Q: The target is a HEAT repeat domain-containing protein from Nitrospirota.

Target sequence: MNVTKLTVDKVVKALDCRSESDTGRNQILLHKKYGLDALVPHYIEAFPRIKSWIGRKYIIFWIRRYARKNPDVVILAKAALNDKSWKVRQDACAALAYALDSSALPSLRKLLTHSNETTREDAAAAIDAIESKNHHFFYDRKHAGNIFWDVDPEDKEQNRK

Starting minibinder: MSKEMEKIIEKIEKNILKPSQLPEFKKFDKDELRLLAIEVFKLLVKKNGFEPSNYSIKRILRDIKHMTRDELIDKLEFYALLMEEGMEPFP

Structure prediction before any mutation:
């Protein structure tokens, strides 16, 4: 079977779904066919064209593991803090927490007065992670020393054993 | 938790349950599906080498709060895909 050319239009069509399972299946196929590394710039370009919150959320979900290496990921995550969906804003906060990038702190602090309680809590968690220089604090809110995730592909390989 | 749900959770823990077997979820009511989604999320987190936190549980509860039965089944199907592919469920 011939490998078709990867395009931003293909990514938009694959991810603009009304169902999480359909989006997940399409992403698995894209990742197997092209590899996540090749998809990152296409995901970034596709993001503003995707009408469904599901596709926008799962773009950020996957590219956040590049947030420490690719500044365009941090730029997208900062923009996504203003997304209309709290579910997308949550993934934006998680990506910025993983990045440990203090440049996101002014934007996150603005969310501490957001009308949505979940967004206020997610922003506070991301601020705590960034200020503490520990991305696990996005989930380990009591600072108990638990490891909650490694999202860098290299760190993930260590967890696969 | 019903004995049937306990059996399904045990299969997932042992990597026995696959996405193709998810039609079995259709026998559960909406409250049962919510509980199952939480338990599957916890197992998926643990399978990827992490511990579920009260905060991550709070987030999934908010995510599923207003889902219909069909949306809850879809969520479980999504989690089964993640489990089959060895992927984490974090936001």
């Amino acid at each position: 079977m011939n490998v078709t050319k990867l395009t931003v239009d293909k990514v938009v069509k694959a991810l603009d779904c009304r169902s999480e399972s359909d989006t997940g299946r399409n992403q698995i196929l894209l990742h197997k066919k092209y590899g996540l590394d090749a998809l990152v710039p296409h995901y970034i370009e596709a993001f503003p064209r995707i009408k469904s919150w599901i596709g926008r959320k799962y773009i950020i979900f996957w590219i956040r593991r590049y947030a420490r290496k690719n500044p365009d990921v941090v730029i997208l995550a900062k923009a996504a803090l203003n997304d209309k969906s709290w579910k997308v804003r949550q993934d934006a906060c998680a990506a910025l927490a993983y990045a440990l990038d203090s440049s996101a702190l002014p934007s996150l602090r603005k969310l501490l007065t957001h009308s949505n309680e979940t967004t206020r809590e997610d922003a506070a968690a991301a601020i705590d992670a960034i200020e503490s220089k520990n991305h696990h604090f996005f989930y380990d809110r009591k600072h108990a020393g638990n490891i909650f995730w490694d999202v860098d592909p290299e760190d993930k390989e260590q967890n696969r054993k | 938790m019903s004995k049937e749900m306990e059996k399904i959770i045990e299969k997932i823990e042992k990597n026995i349950l696959k996405p193709s077997q998810l039609p079995e979820f259709k026998k559960f009511d909406k409250d049962e599906l919510r509980l199952l989604a939480i338990e599957v999320f916890k197992l998926l987190v643990k399978k990827n080498g992490f511990e579920p936190s009260n905060y991550s549980i709070k987030r999934i509860l908010r995510d599923i709060k207003h889902m219909t039965r069909d949306e809850l089944i879809d969520k479980l199907e999504f989690y089964a895909l993640l489990m089959e592919e060895g992927m984490e469920p974090f936001p």

A: Every structure and effect described here comes from a computed prediction of the interface, not from measurement.

Q: The first variant swaps the binder's R to M at position 59 and F to I at position 90. What happens?

A: R59 pairs with target D122 and touches Q90, F138 and Y139; F90 lies against target Y139, F148 and W149. The variant is predicted to strengthen binding and becomes the parent sequence. M59 keeps the packing without the salt bridge, while I90 moves to target Y58 and F61. Both aromatic patches plausibly suit nonpolar side chains.

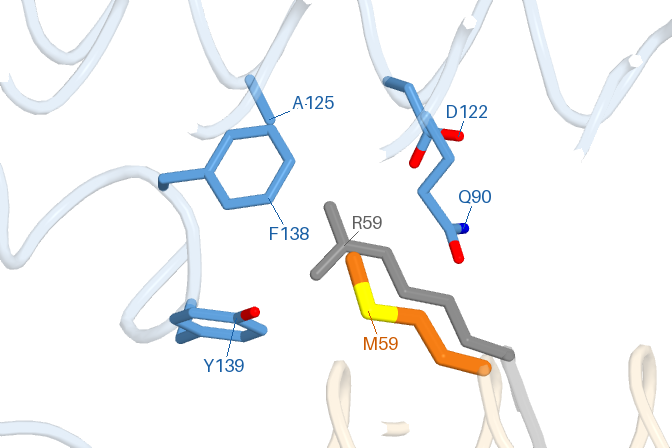
R to M at position 59 near target Q90, D122, F138 and Y139, with the old side chain gray, the new orange and target residues blue. These views use one predicted model apiece and draw its polar contacts as dashes; the text follows the consensus of the predictions, so the two can differ.

Q: What about P to E at position 19, S to Q at 56, F to L at 78 and E to N at 85?

A: P19 has no lasting contact. S56 touches target F148, F78 covers E20, S21, G24 and Y58, and E85 pairs with K32. Together the swaps are predicted to be beneficial, giving a new parent sequence. E19 gains a salt bridge to target R25, Q56 reaches Y139, L78 keeps most of the packing, and N85 hydrogen-bonds to K32. The added charge pair may help, though no swap is isolated.

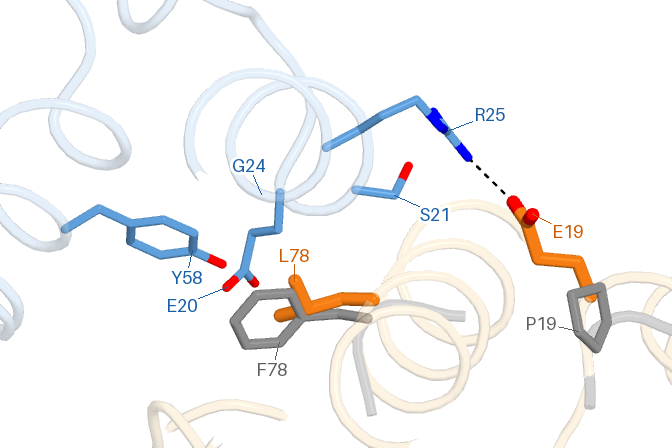
F to L at position 78 and P to E at 19, near target E20, S21, R25 and Y58.

Q: And N to D at position 48, Y to F at 55, L to Y at 78 and I to E at 90?

A: N48 grazes target R160, and Y55 hydrogen-bonds to E121 and D122. L78 and I90 both touch target Y58. Predicted binding weakens sharply, so the parent sequence stays. F55 lacks the hydroxyl and loses those bonds, D48 has no steady partner, and Y78 adds target G24. E90 puts a charge against target F61, probably a poor match.

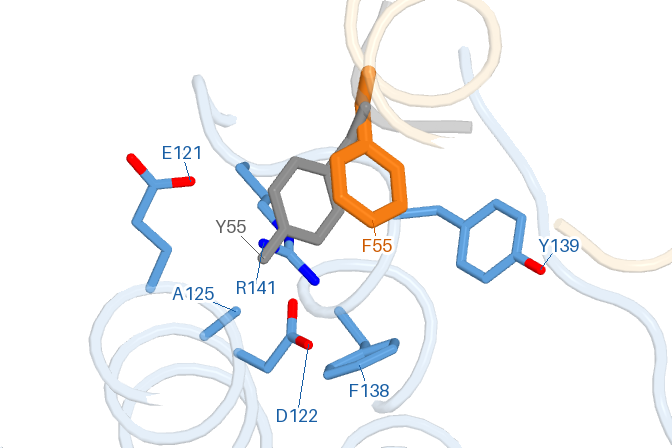
Y to F at position 55, near target E121, D122 and Y139.

Q: How about Y to T at position 55 with P to E at 89?

A: Besides its hydrogen bonds, Y55 packs against target A125, Y139 and R141; P89 only brushes F61. This pair is predicted to be neutral and is not kept. T55 bonds to the backbone of target Y139, and E89 forms salt bridges with R64 and R65, perhaps offsetting the lost tyrosine contacts.

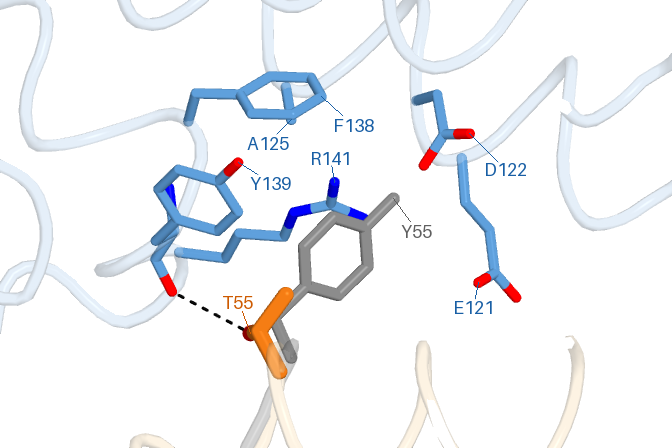
Y to T at position 55, near target D122, Y139 and R141.

Q: What do M to L at position 59 and L to T at 78 do?

A: M59 rests on target Q90, F138 and Y139, and L78 on E20, S21 and Y58. They are predicted to weaken binding and are dropped. L59 retains only target Q90, and T78 bonds to the S21 backbone but leaves Y58. Both seem too short to reach the aromatic rings.

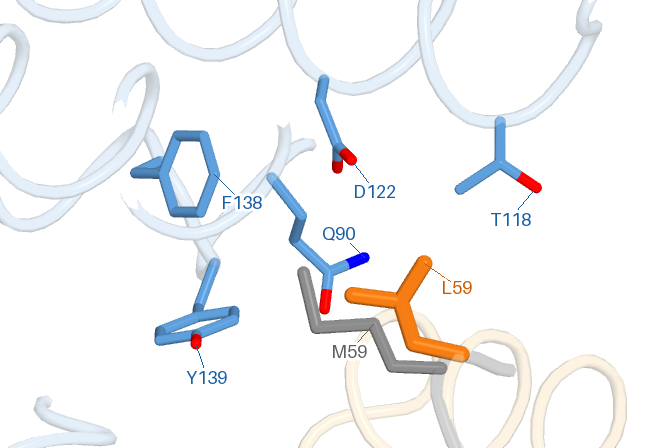
M to L at position 59, near target Q90, F138 and Y139.

Q: Next come E to Y at position 19, D to F at 74, L to Y at 81 and I to L at 90.

A: E19 and L81 meet target R25, D74 hydrogen-bonds along S19, E20 and S21, and I90 touches Y58 and F61. The set is predicted to be strongly deleterious and is discarded. The binder shifts, with F74 and Y81 reaching target I28, Y19 making little contact and L90 keeping only F61. Losing the aspartate's hydrogen bonds may unseat this helix.

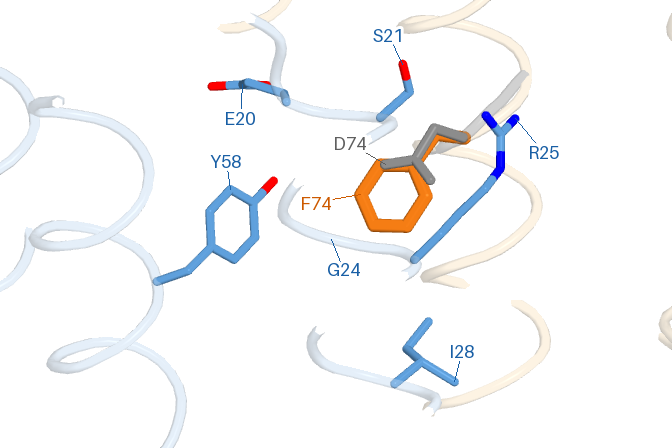
D to F at position 74, with the old binder overlaid on the new pose, near target S21, R25 and I28.

Q: What of Y to S at position 55 and L to K at 81?

A: Y55 spans target E121, D122, A125, Y139 and R141, while L81 touches S21 and R25. Weaker binding is predicted, and neither swap is kept. S55 retains only target R141. K81 sits against target R25, whose salt bridges to binder E19 and E77 disappear, possibly because the lysine competes for those acids.

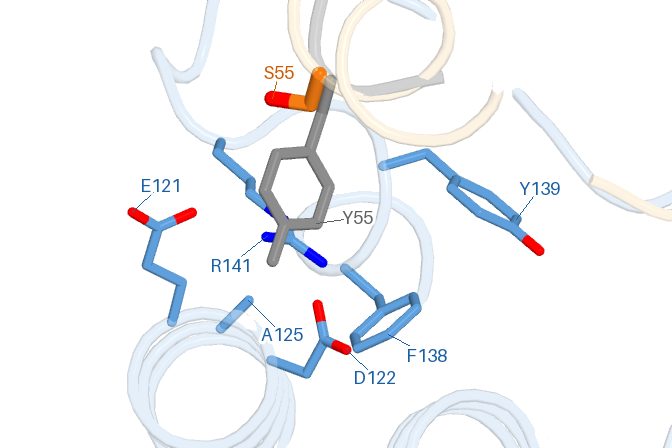
Y to S at position 55, near target E121, D122 and R141.

Q: Suppose we take P to S at position 52, K to Q at 58, K to E at 75 and L to F at 78?

A: P52 skims target F148, K58 pairs with E121, and K75 and L78 both meet E20. The combination is predicted to weaken binding greatly and is set aside. No reliable pose emerges, so new contacts are unknown. Removing lysines that face target acids is a plausible cause, especially since the parent sequence's F78 predecessor did allow a pose.

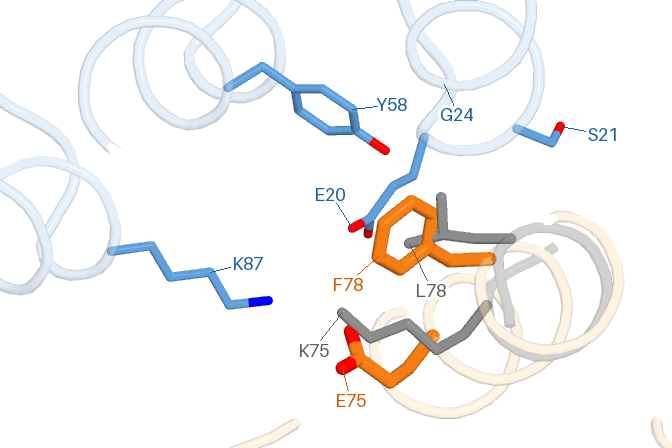
L to F at position 78 and K to E at 75, near target E20, S21 and Y58.

Q: And F to H at position 50 with L to I at 81?

A: F50 lies on target I147, F148 and W149, and L81 on S21 and R25. Predicted binding is essentially unchanged, as is the parent sequence. Both replacements keep those contacts, and H50 adds a hydrogen bond to the target I147 backbone. Similar shapes apparently suffice.

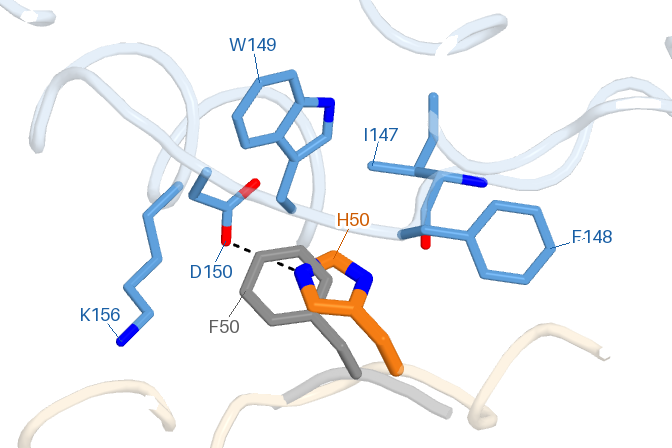
F to H at position 50, near target I147, F148 and W149.

Q: What follows from N to W at position 48, D to L at 74, E to H at 77 and E to N at 88?

A: N48 is close to target R160, D74 bonds to S19 through S21, E77 pairs with R25, and E88 with R65. The prediction is strongly deleterious, so none is retained. L74 merely touches target S19, H77 keeps S21, and W48 and N88 make glancing contacts. The lost hydrogen bonds and salt bridges probably share the blame.

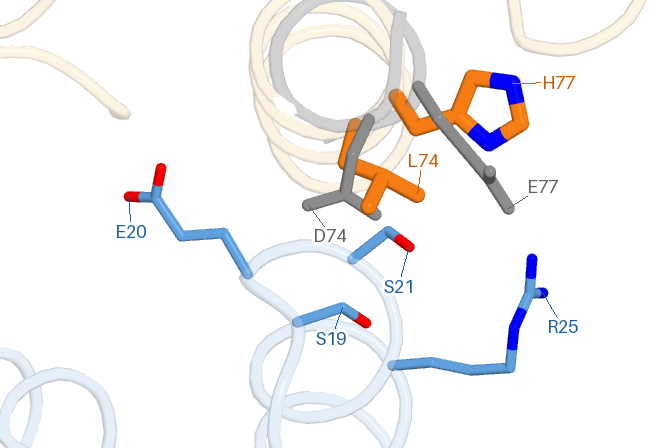
D to L at position 74 and E to H at 77, near target S19, S21 and R25.

Q: How do N to D at position 48 and P to V at 52 fare?

A: N48 and P52 lightly touch target R160 and F148, respectively. The swaps are predicted to be deleterious and are left out. D48 gains a salt bridge to target K156 and V52 grazes I147, but binder F50 loses I147 and E77 loses R25. Replacing the rigid proline may disturb the loop, though the contacts give no clear explanation.

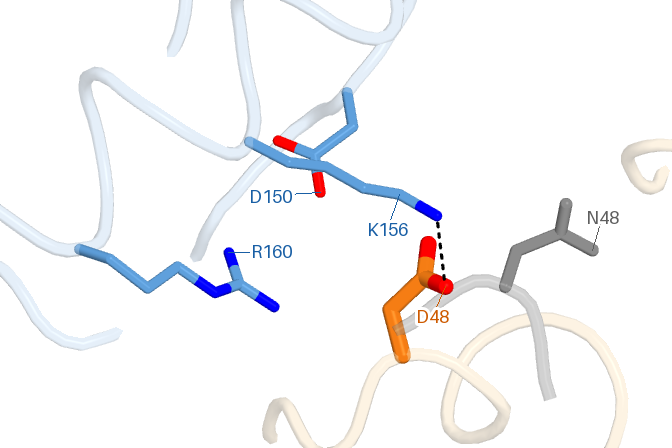
N to D at position 48, with the old binder overlaid on the new pose, near target K156 and R160.

Q: Then F to I at position 50 and D to E at 74?

A: F50 covers target I147 through W149, and D74 bonds to S19 through S21. This is predicted to weaken binding, so the parent sequence stands. I50 moves to target N159, and E74 touches S19 without the hydrogen bonds. That suggests a ring matters at 50, and side-chain length as well as charge at 74.

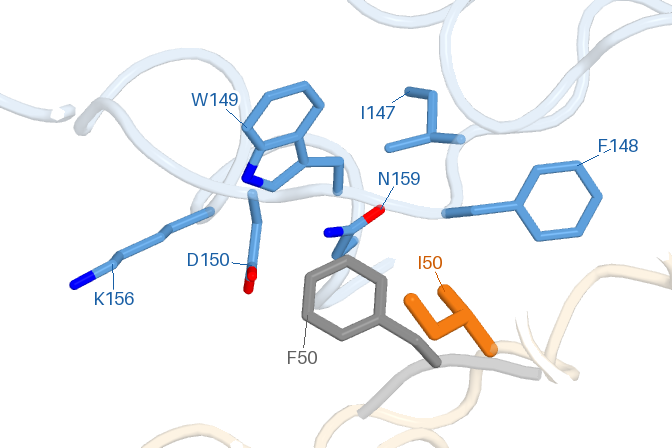
F to I at position 50, near target F148, W149 and N159.

Q: What about M to I at position 59, R to K at 62, E to L at 77 and L to M at 81?

A: M59 touches target Q90, F138 and Y139, R62 engages T118 and E121, and E77 and L81 meet S21 and R25. The predicted effect is deleterious, and the variant is dropped. M81 preserves its contacts, but I59 loses the aromatic rings, K62 only skims target T118, and L77 cannot pair with R25. Reduced reach at 59 and 62 may contribute.

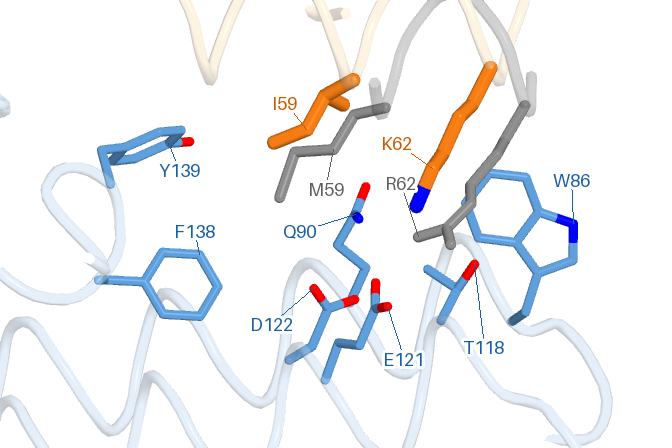
M to I at position 59 and R to K at 62, near target T118, E121, F138 and Y139.

Q: Consider S to N at position 53, E to H at 77, E to S at 88 and P to D at 89.

A: S53 touches target F148, E77 pairs with R25, E88 pairs with R65, and P89 brushes F61. These are predicted to be neutral together and are not adopted. In a shifted pose, N53 meets target Y139, H77 hydrogen-bonds to S21 and R25, and S88 to K156. D89 pairs with target R65 and K156, apparently taking over from E88.

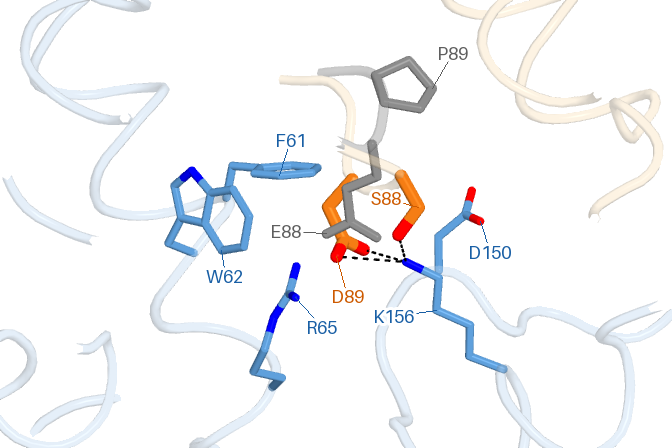
P to D at position 89 and E to S at 88, with the old binder overlaid on the new pose, near target R65 and K156.

Q: And E to M at position 19, K to D at 58, D to E at 74 and M to G at 87?

A: E19 pairs with target R25 and K58 with E121; D74 bonds to S19 through S21, and M87 rests on I28 and W62. Binding is predicted to weaken substantially, and all are rejected. M19, D58 and G87 have no stable partners, and E74 only grazes the target. The losses probably add up.

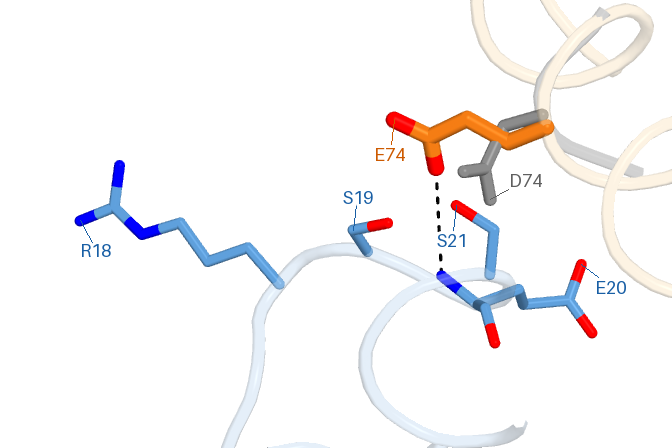
D to E at position 74, near target S19, E20 and S21.

Q: What happens with D to N at position 74, L to N at 78, I to D at 90 and P to E at 91?

A: D74 bonds to target S19 through S21, L78 and I90 pack against Y58, and the P91 backbone bonds to K57. The variant is predicted to be highly deleterious and is not kept. Its pose is too uncertain to read, but polar replacements at 78 and 90 plausibly spoil the nonpolar packing.

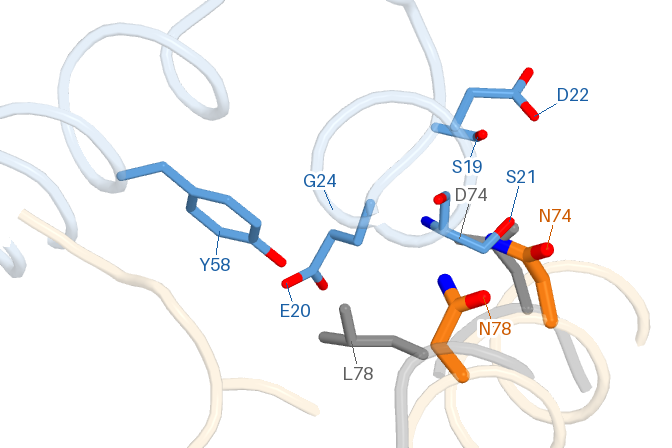
D to N at position 74 and L to N at 78, overlaid on the earlier pose, near target S19, S21 and Y58.

Q: Which design comes out best overall?

A: The second variant, carrying E19, Q56, M59, L78, N85 and I90. It has a confidently modelled interface and is predicted to bind far more strongly than the start.

Final sequence: MSKEMEKIIEKIEKNILKESQLPEFKKFDKDELRLLAIEVFKLLVKKNGFEPSNYQIKMILRDIKHMTRDELIDKLELYALLMENGMEPIP

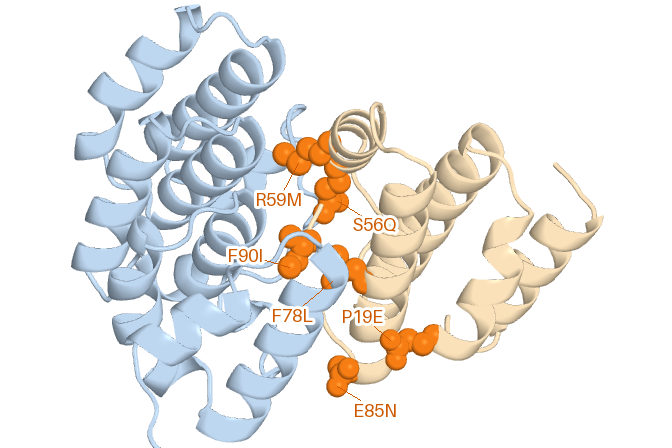
The final complex, with the target pale blue, the binder pale orange and side chains that differ from the start as orange spheres.

Q: What does this target want from a binder?

A: The predictions favor nonpolar side chains on its aromatic patches: methionine at binder position 59 against target F138 and Y139, leucine at 78 and isoleucine at 90 against Y58, and phenylalanine or histidine at 50 against I147 through W149.

Among polar contacts, they favor aspartate at 74 for target S19 through S21, basic residues at 58, 62 and 75 facing E121 and E20, an acid at 19 for R25, and another at 88 or 89 for R65. Tyrosine suits 55, though threonine is tolerated alongside E89.

They disfavor replacing D74, even with glutamate, shortening 59, putting lysine at 81, and placing acids at 58, 75 or 90. Because the swaps all come in groups, each single-position preference remains an inference.